Antibody Fv variants against a rosid pentatricopeptide repeat-containing protein

The antibody covers a mostly helical surface of a pentatricopeptide repeat-containing protein from rosids, where hydrophobic side chains lie among charged ones, many of them acidic, beside a short loop. All structures and effects described here come from computation, not from experiment.

Target sequence: MGNRVDEAGSLWNMVLHTHSRSISKRLFSRMISLFYHHSMPDKIIEVFADMEELCVRPDENTVKKVTRAFQELGEEEKQKLVLRRYMSKWKYIHFNGE

Starting Fv: VH: QVQLQESGPGLVKPSETLSLTCTVSGFSVSGSVLHWVRQAPGKGLEWLGVIYRSGTTKYNTPFTSRLTISVDTSKNQFSLKLSSVTAADTAVYYCARTVNLGLEHWGQGTLVTVSS VL: EIVLTQSPDFQSVTPKEKVTITCRASQSVLGFVHWYQQKPDQSPKLLIKHASELVSGIPSRFSGSGSGTDFTLTINSLEAEDAATYYCQQDFLVPVTFGQGTKLEIK

Predicted structure:
């Protein structure tokens, strides 16, 4: 069987092409975890961009993996800005029992 | 104090390899995010590729088979090689650096003409 | 690939007037849009980073705004020295892309 990472990337593009609004937060997390485990920081950022376009709010683990992806690329200021964007959401969810 | 300077041949024959070097001062290539950008005469800016601090390279889609970006830490230089050139590759070539965000430092640019 | 479309392509303007240049991204870029000024025979110069952060040393008449897909560069009181070509750029996703450019000329 071929590379499952390439197949997953192709499937992801097809799901986005169909313009589905039912893409779950769990699917995004699975895709990001897949690319994280295969050391593909660019792909992590691509999936994250798709989350933002579809207005899906990232959870804590997703934000950590995305910020790690920027760190691996040496993009420290981007890392800081993405983290800052989600810090209040993070603290707000945590303090409110989410 | 921070400077980037492109150097290389100004004239390259079709089908040959365009080779440019960016010599830098005021910072180390080994800790930097470094880009190549070009501009055809009278046209807009076109991003060619980047080399990250890790040594990972990424290239713009049309150039993935022809472009190589590399660093030489001992000379504090990084380079571009573009193979199989045509007249469409005639442009001013810039090296540039990201420190925090965007392309904060630029070389002065060097014109490369592809002509037989 | 994220396409950036600038508007207008060209504008002839009178000094001291307000100038607005727009940049529309084909998808959200999280504010990772940067603006450059390029004068003839010169390298581009970074003016604004991350949509709205003015670069040190750039005159305060330049400002940037926007989020999502719509971004704006504003020159509040145009000076003659501002005649140049202006580019927006996104670097949220690879490949990094530029807008097609906006040329400003002084009347």
């Amino acid at each position: 069987m071929g590379n499952r990472v390439d197949e997953a990337g192709s499937l992801w593009n097809m799901v986005l092409h169909t313009h589905s609004r039912s893409i779950s937060k769990r699917l995004f997390s699975r895709m990001i975890s897949l690319f994280y485990h295969h050391s593909m920081p660019d792909k992590i950022i691509e999936v994250f961009a798709d989350m933002e376009e579809l207005c899906v709010r990232p959870d804590e683990n997703t934000v950590k993996k995305v910020t790690r992806a920027f760190q691996e690329l040496g993009e420290e200021e981007k890392q800081k800005l993405v983290l800052r964007r989600y810090m209040s959401k993070w603290k707000y969810i945590h303090f409110n029992g989410e | 104090q921070v400077q980037l300077q492109e150097s290389g041949p100004g004239l390259v024959k079709p089908s040959e390899t365009l080779s440019l070097t960016c010599t830098v001062s005021g910072f180390s290539v080994s800790g930097s995010v470094l880009h190549w950008v070009r501009q055809a005469p009278g046209k807009g800016l076109e991003w060619l590729g980047v080399i990250y601090r890790s040594g990972t390279t990424k290239y713009n889609t049309p150039f993935t088979s022809r472009l190589t970006i590399s660093v030489d830490t001992s000379k504090n230089q990084f380079s571009l090689k573009l193979s199989s050139v045509t007249a469409a590759d005639t442009a001013v070539y810039y090296c540039a650096r990201t420190v925090n965000l965007g392309l904060e430092h630029w070389g002065q640019g060097t014109l490369v003409t592809v002509s037989s | 690939e994220i396409v950036l479309t600038q508007s207008p392509d060209f504008q002839s303007v009178t000094p001291k007037e307000k100038v607005t240049i727009t940049c529309r991204a084909s998808q959200s870029v999280l504010g990772f849009v940067h603006w450059y000024q390029q004068k003839p025979d010169q390298s581009p110069k970074l003016l604004i980073k991350h949509a709205s952060e003015l670069v040190s040393g750039i005159p305060s008449r330049f400002s940037g705004s926007g989020s999502g897909t719509d971004f704006t560069l504003t020159i509040n009181s145009l000076e003659a020295e501002d005649a140049a070509t202006y580019y927006c750029q996104q670097d949220f996703l690879v490949p990094v892309t530029f807008g097609q450019g906006t040329k400003l000329e002084i009347k």

Numbering is sequential along each chain. Antibody residues carry the prefix VH or VL, and residues without a prefix belong to the target. Each candidate is compared with its parent, the best design up to that point.

VH N100Q, in CDR-H3, is predicted to improve binding. Both amides rest against E77, while elsewhere VL F92 loses its contact with I45. The longer glutamine may fit E77 more comfortably, although the contacts do not clearly explain the gain. This candidate becomes the parent.

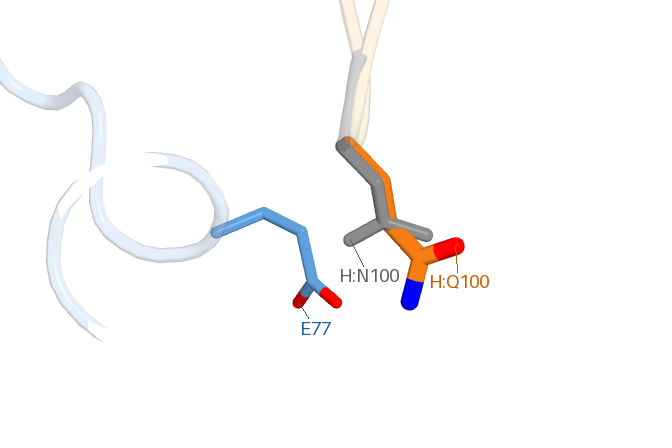
VH N100Q beside E77, with the old side chain in gray, the new one in orange and the target in blue. In every panel, a dashed line is a polar contact in that particular model; the description keeps to bonds found in a majority of the models.

With VH K58R, in CDR-H2, the modelled interaction is essentially unchanged. Arginine lies against D42 and forms a salt bridge with it, just as lysine does, so either cation appears to serve in this setting. The parent keeps its lysine.

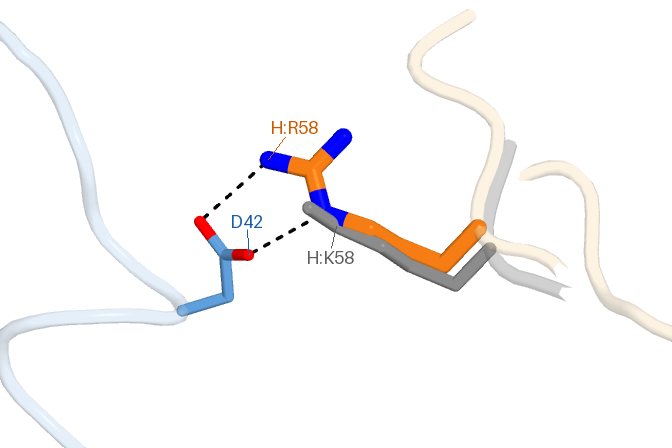
VH K58R shown with D42.

VH Y52R, also in CDR-H2, makes the modelled interaction stronger. Tyrosine contacts L73 and E75, whereas arginine keeps L73, leaves E75 and forms a salt bridge with D42. A long, positively charged side chain probably suits these acidic surroundings better than a neutral ring. The mutation is carried forward.

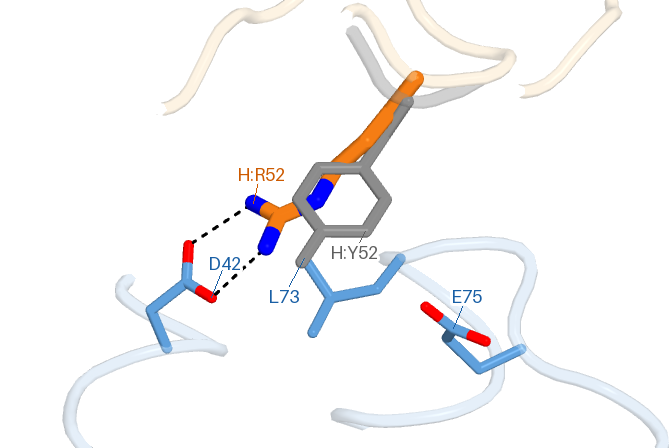
VH Y52R shown with D42, L73 and E75.

Combining VH Q100N with VL F32V, in CDR-L1, is predicted to impair binding. The asparagine still meets E77, but valine only grazes K78 and L81, where phenylalanine covers both of them and V82. VH L101 gains K78 and VL L30 loses E52. The smaller hydrophobic side chain and the reversal of a favorable mutation may both contribute, and neither is kept.

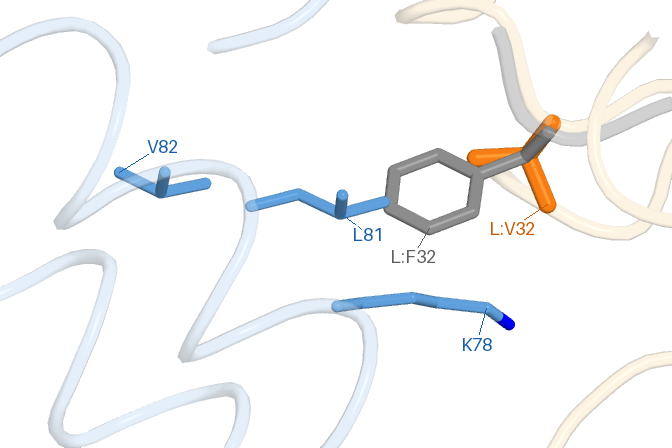
VL F32V shown with K78, L81 and V82.

When VH L101E is paired with VL F32W, the modelled interaction gets weaker. The Fv adopts a different pose, in which the glutamate hydrogen-bonds to Y36 and the tryptophan lies against K64 and R68. Their predecessors' contacts with E77, K78, L81 and V82 are gone. An acid near E77 or an oversized ring could each disfavor the earlier pose. The parent stands.

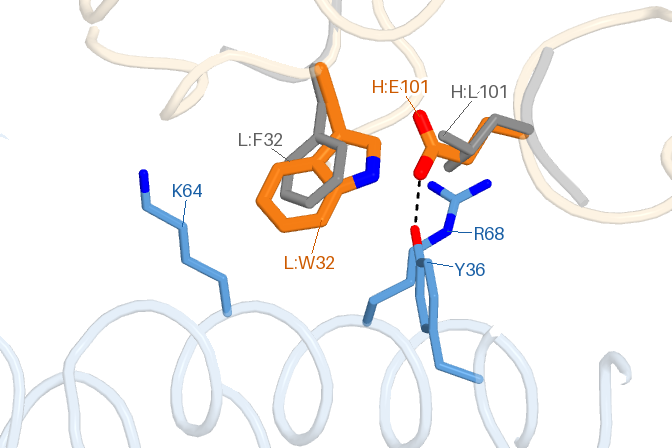
VH L101E and VL F32W with Y36, K64 and R68, the parent overlaid on the new pose.

VL D91M, in CDR-L3, is predicted to impair binding severely. The aspartate holds K78 through a salt bridge and a backbone hydrogen bond, and methionine has no charge to offer. Loss of the ion pair is a likely cause, but the candidate cannot be placed reliably on the target, so its contacts are unknown. It is dropped.

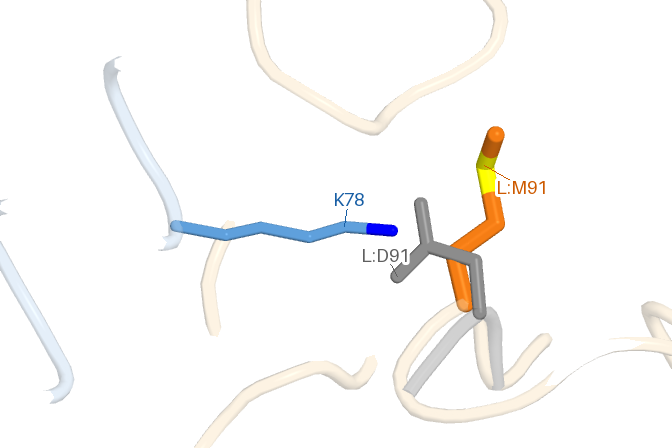
VL D91M near K78, with the candidate superposed on the parent's pose.

Together, VH R53P and VL V96F strengthen the modelled interaction. Proline gives up the arginine's hydrogen bond to the G74 backbone and its salt bridge with E76, making no stable contact itself. Phenylalanine brushes E75 and K78, where valine has no lasting partner. The pose shifts, and VH R52 exchanges D42 and L73 for a salt bridge with E75, VL S28 and VL L30 reach A49, and VH L101 leaves E77. The benefit plausibly comes from this repositioning. Both mutations enter the parent.

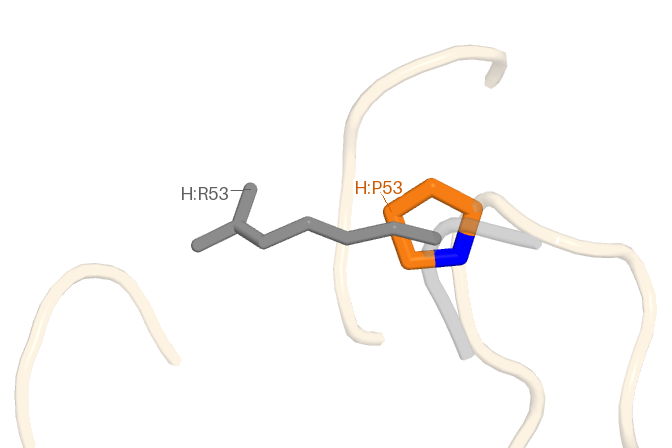
VH R53P, with the parent overlaid on the new pose and no target residue near enough to draw.

The reversion VH R52Y weakens the modelled interaction. The salt bridge with E75 disappears, and tyrosine settles against Q71, E72 and G74 in a different pose. This again suggests that positive charge matters here, and the arginine stays.

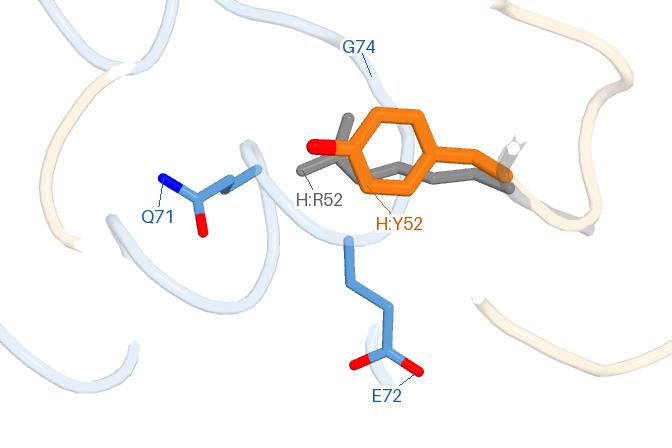
VH R52Y with Q71, E72 and G74, the parent overlaid on the new pose.

VH P53R, which leaves VL F96 in place, is predicted to impair binding. Arginine recovers G74 and E76, and as the pose shifts, VH R52 regains D42 and L73 while VH K58 meets D42. However, VL S28 and VL L30 lose A49, and VL L30 also loses a backbone hydrogen bond to R85. Proline thus contributes in its own right, perhaps by letting VL sit more favorably, and is retained.

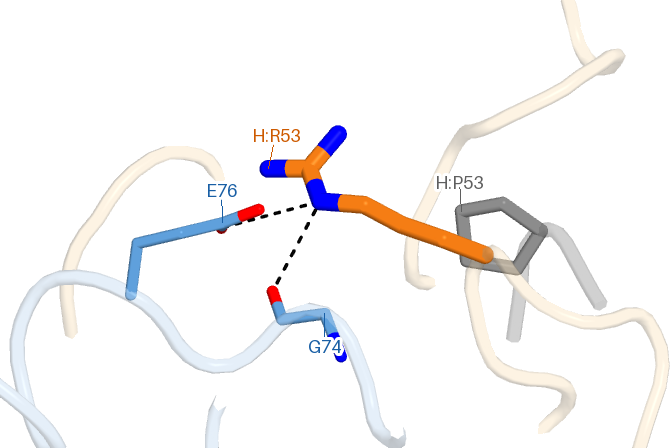
VH P53R with G74 and E76, the parent overlaid on the new pose.

With VL D91P, the modelled interaction gets much weaker. The parent's aspartate lies against K78 and engages it through both charge and backbone, while the candidate yields no trustworthy pose. Proline removes the charge and constrains the backbone, either of which could disrupt this pairing. The parent is unchanged.

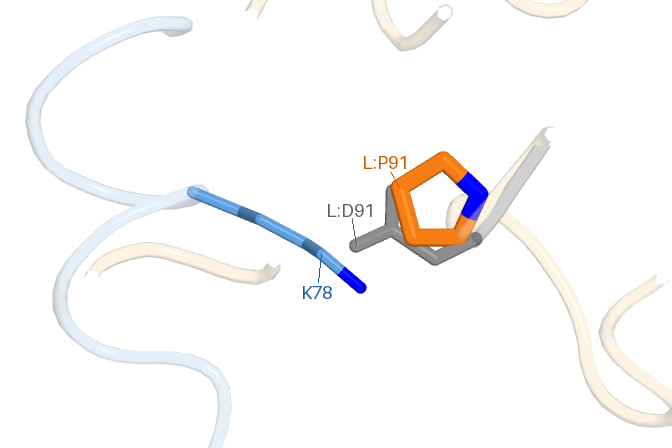
VL D91P near K78, with the candidate superposed on the parent's pose.

A candidate carrying VH K58R and VL F92M is predicted to improve binding. In this parent the lysine has no stable partner, and arginine forms a salt bridge with D42. Methionine keeps the phenylalanine's contacts with I45 and A49 but not E46. VH R52 gains a hydrogen bond to the G74 backbone, and VL L30 loses its bond to R85. Arginine's reach may matter more since the pose shifted, but its share cannot be separated from methionine's. Both are carried forward.

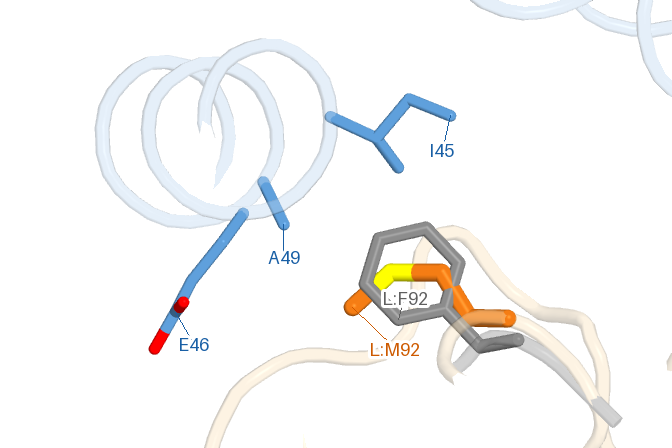
VL F92M shown with I45, E46 and A49.

On this parent, VH R52Y greatly weakens the modelled interaction. Arginine pairs with E75 and hydrogen-bonds to the backbone of L73 and G74. Tyrosine instead bonds to Q71 and touches E72 in a shifted pose, which separates VH Q100 from E77, VH L101 from L81 and VL F32 from V82. A phenol apparently cannot replace a charged group with several hydrogen-bond donors, so arginine is kept.

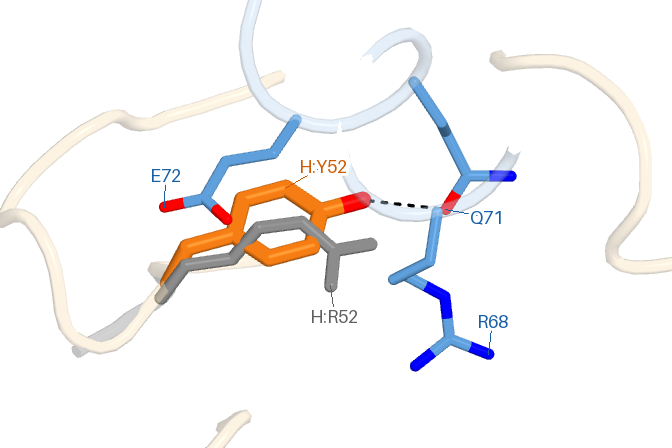
VH R52Y with R68, Q71 and E72, the parent overlaid on the new pose.

VL F32Y together with VL D91N is predicted to impair binding markedly. Both parent residues contact K78, and the phenylalanine also meets V82. In the candidate's different pose, tyrosine lies against K64 and R68 and bonds to the K64 backbone, while asparagine makes backbone hydrogen bonds with R68 and Q71. The lost charge is a plausible cause, though the added hydroxyl may also count. Neither mutation is adopted.

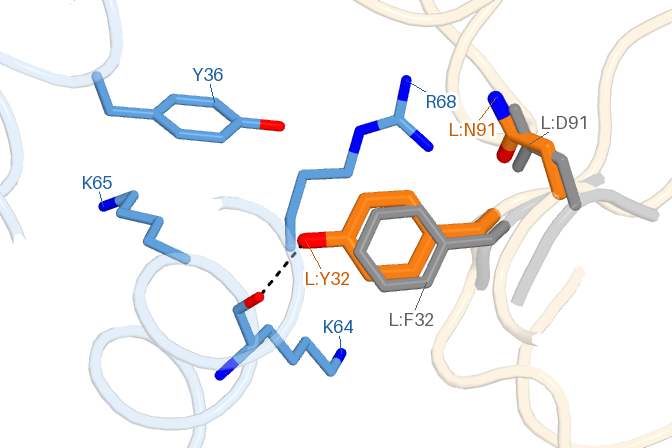
VL F32Y and VL D91N with Y36, K64, K65 and R68, the parent overlaid on the new pose.

VL D91G leaves the modelled interaction far weaker. Glycine preserves the backbone hydrogen bond to K78 but loses the salt bridge and the packing. The pose shifts, parting VL Q27 from E46 and VL F32 from V82. The backbone bond alone therefore seems insufficient, and the aspartate remains.

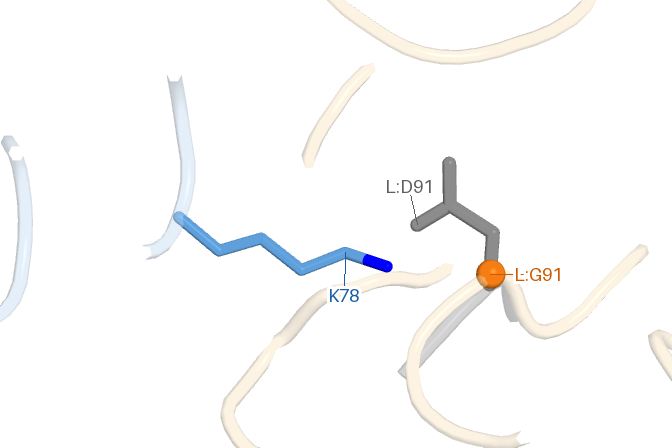
VL D91G shown with K78.

The CDR-L1 mutations VL S28I and VL L30M leave predicted binding about the same. Isoleucine touches A49 and E53, as serine does, while methionine keeps A49 and trades F48 and E52 for V82. The contacts seem to be redistributed without net benefit, although opposing effects could be hidden in the pair. The parent is retained.

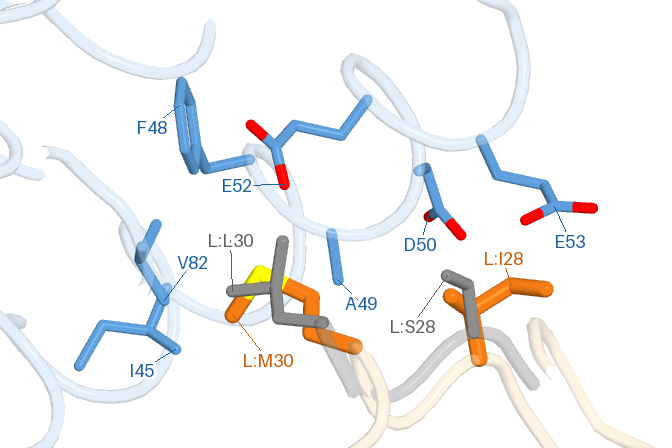
VL S28I and VL L30M shown with I45, F48, A49, D50, E52, E53 and V82.

With VL S28L alone, the modelled interaction gets weaker. Leucine keeps A49 and E53 and additionally reaches D50. Placing a larger hydrophobic group between carboxylates may cost more than the extra contact returns, and the mutation is not kept.

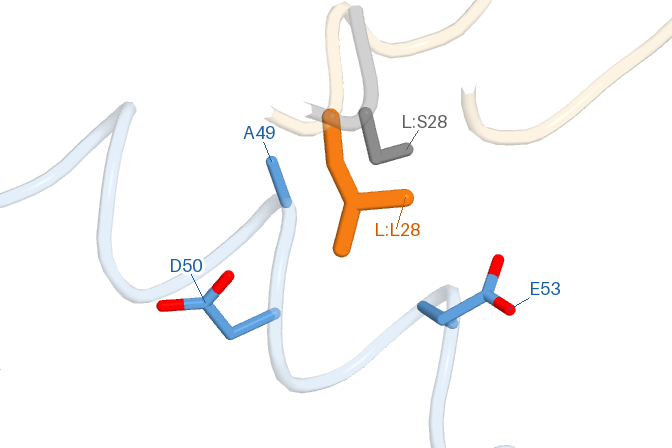
VL S28L shown with A49, D50 and E53.

The best design overall carries VH Y52R, VH R53P, VH K58R, VH N100Q, VL F92M and VL V96F. Its modelled interaction is far stronger than that of the starting Fv, and its interface is predicted with confidence.

Final Fv: VH: QVQLQESGPGLVKPSETLSLTCTVSGFSVSGSVLHWVRQAPGKGLEWLGVIRPSGTTRYNTPFTSRLTISVDTSKNQFSLKLSSVTAADTAVYYCARTVQLGLEHWGQGTLVTVSS VL: EIVLTQSPDFQSVTPKEKVTITCRASQSVLGFVHWYQQKPDQSPKLLIKHASELVSGIPSRFSGSGSGTDFTLTINSLEAEDAATYYCQQDMLVPFTFGQGTKLEIK

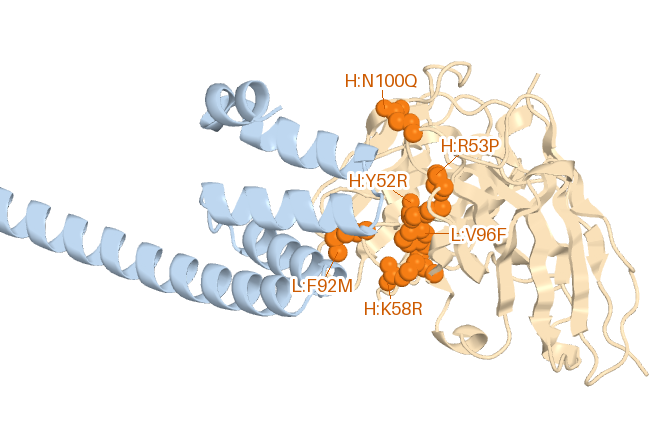
The whole final complex, with the target in pale blue, the Fv in pale orange and side chains that differ from the start as orange spheres.

The predictions favor a binder that matches this target's charges around a hydrophobic patch. The clearest preferences are for aspartate at VL 91, paired with K78, and arginine at VH 52, which engages E75 and the backbone of L73 and G74. Glutamine is preferred to asparagine at VH 100, against E77. Proline is preferred to arginine at VH 53 even though it makes no stable contact, so a residue is best judged by its effect on the whole interface.

Hydrophobic side chains cover the patch, with VL F32 on K78 and V82, VH L101 on L81, VL L30 on F48 and A49, and VL M92 and VL L93 on I45. VH R58 adds a salt bridge with D42. Support for these individual choices, and for VL F96, is less direct, as it rests on contacts and paired mutations. The predictions argue against removing the acid at VL 91, placing tyrosine at VH 52 or putting leucine at VL 28. They also suggest caution in replacing VL F32 or adding an acid at VH 101, since every pair containing such a mutation is predicted to impair binding.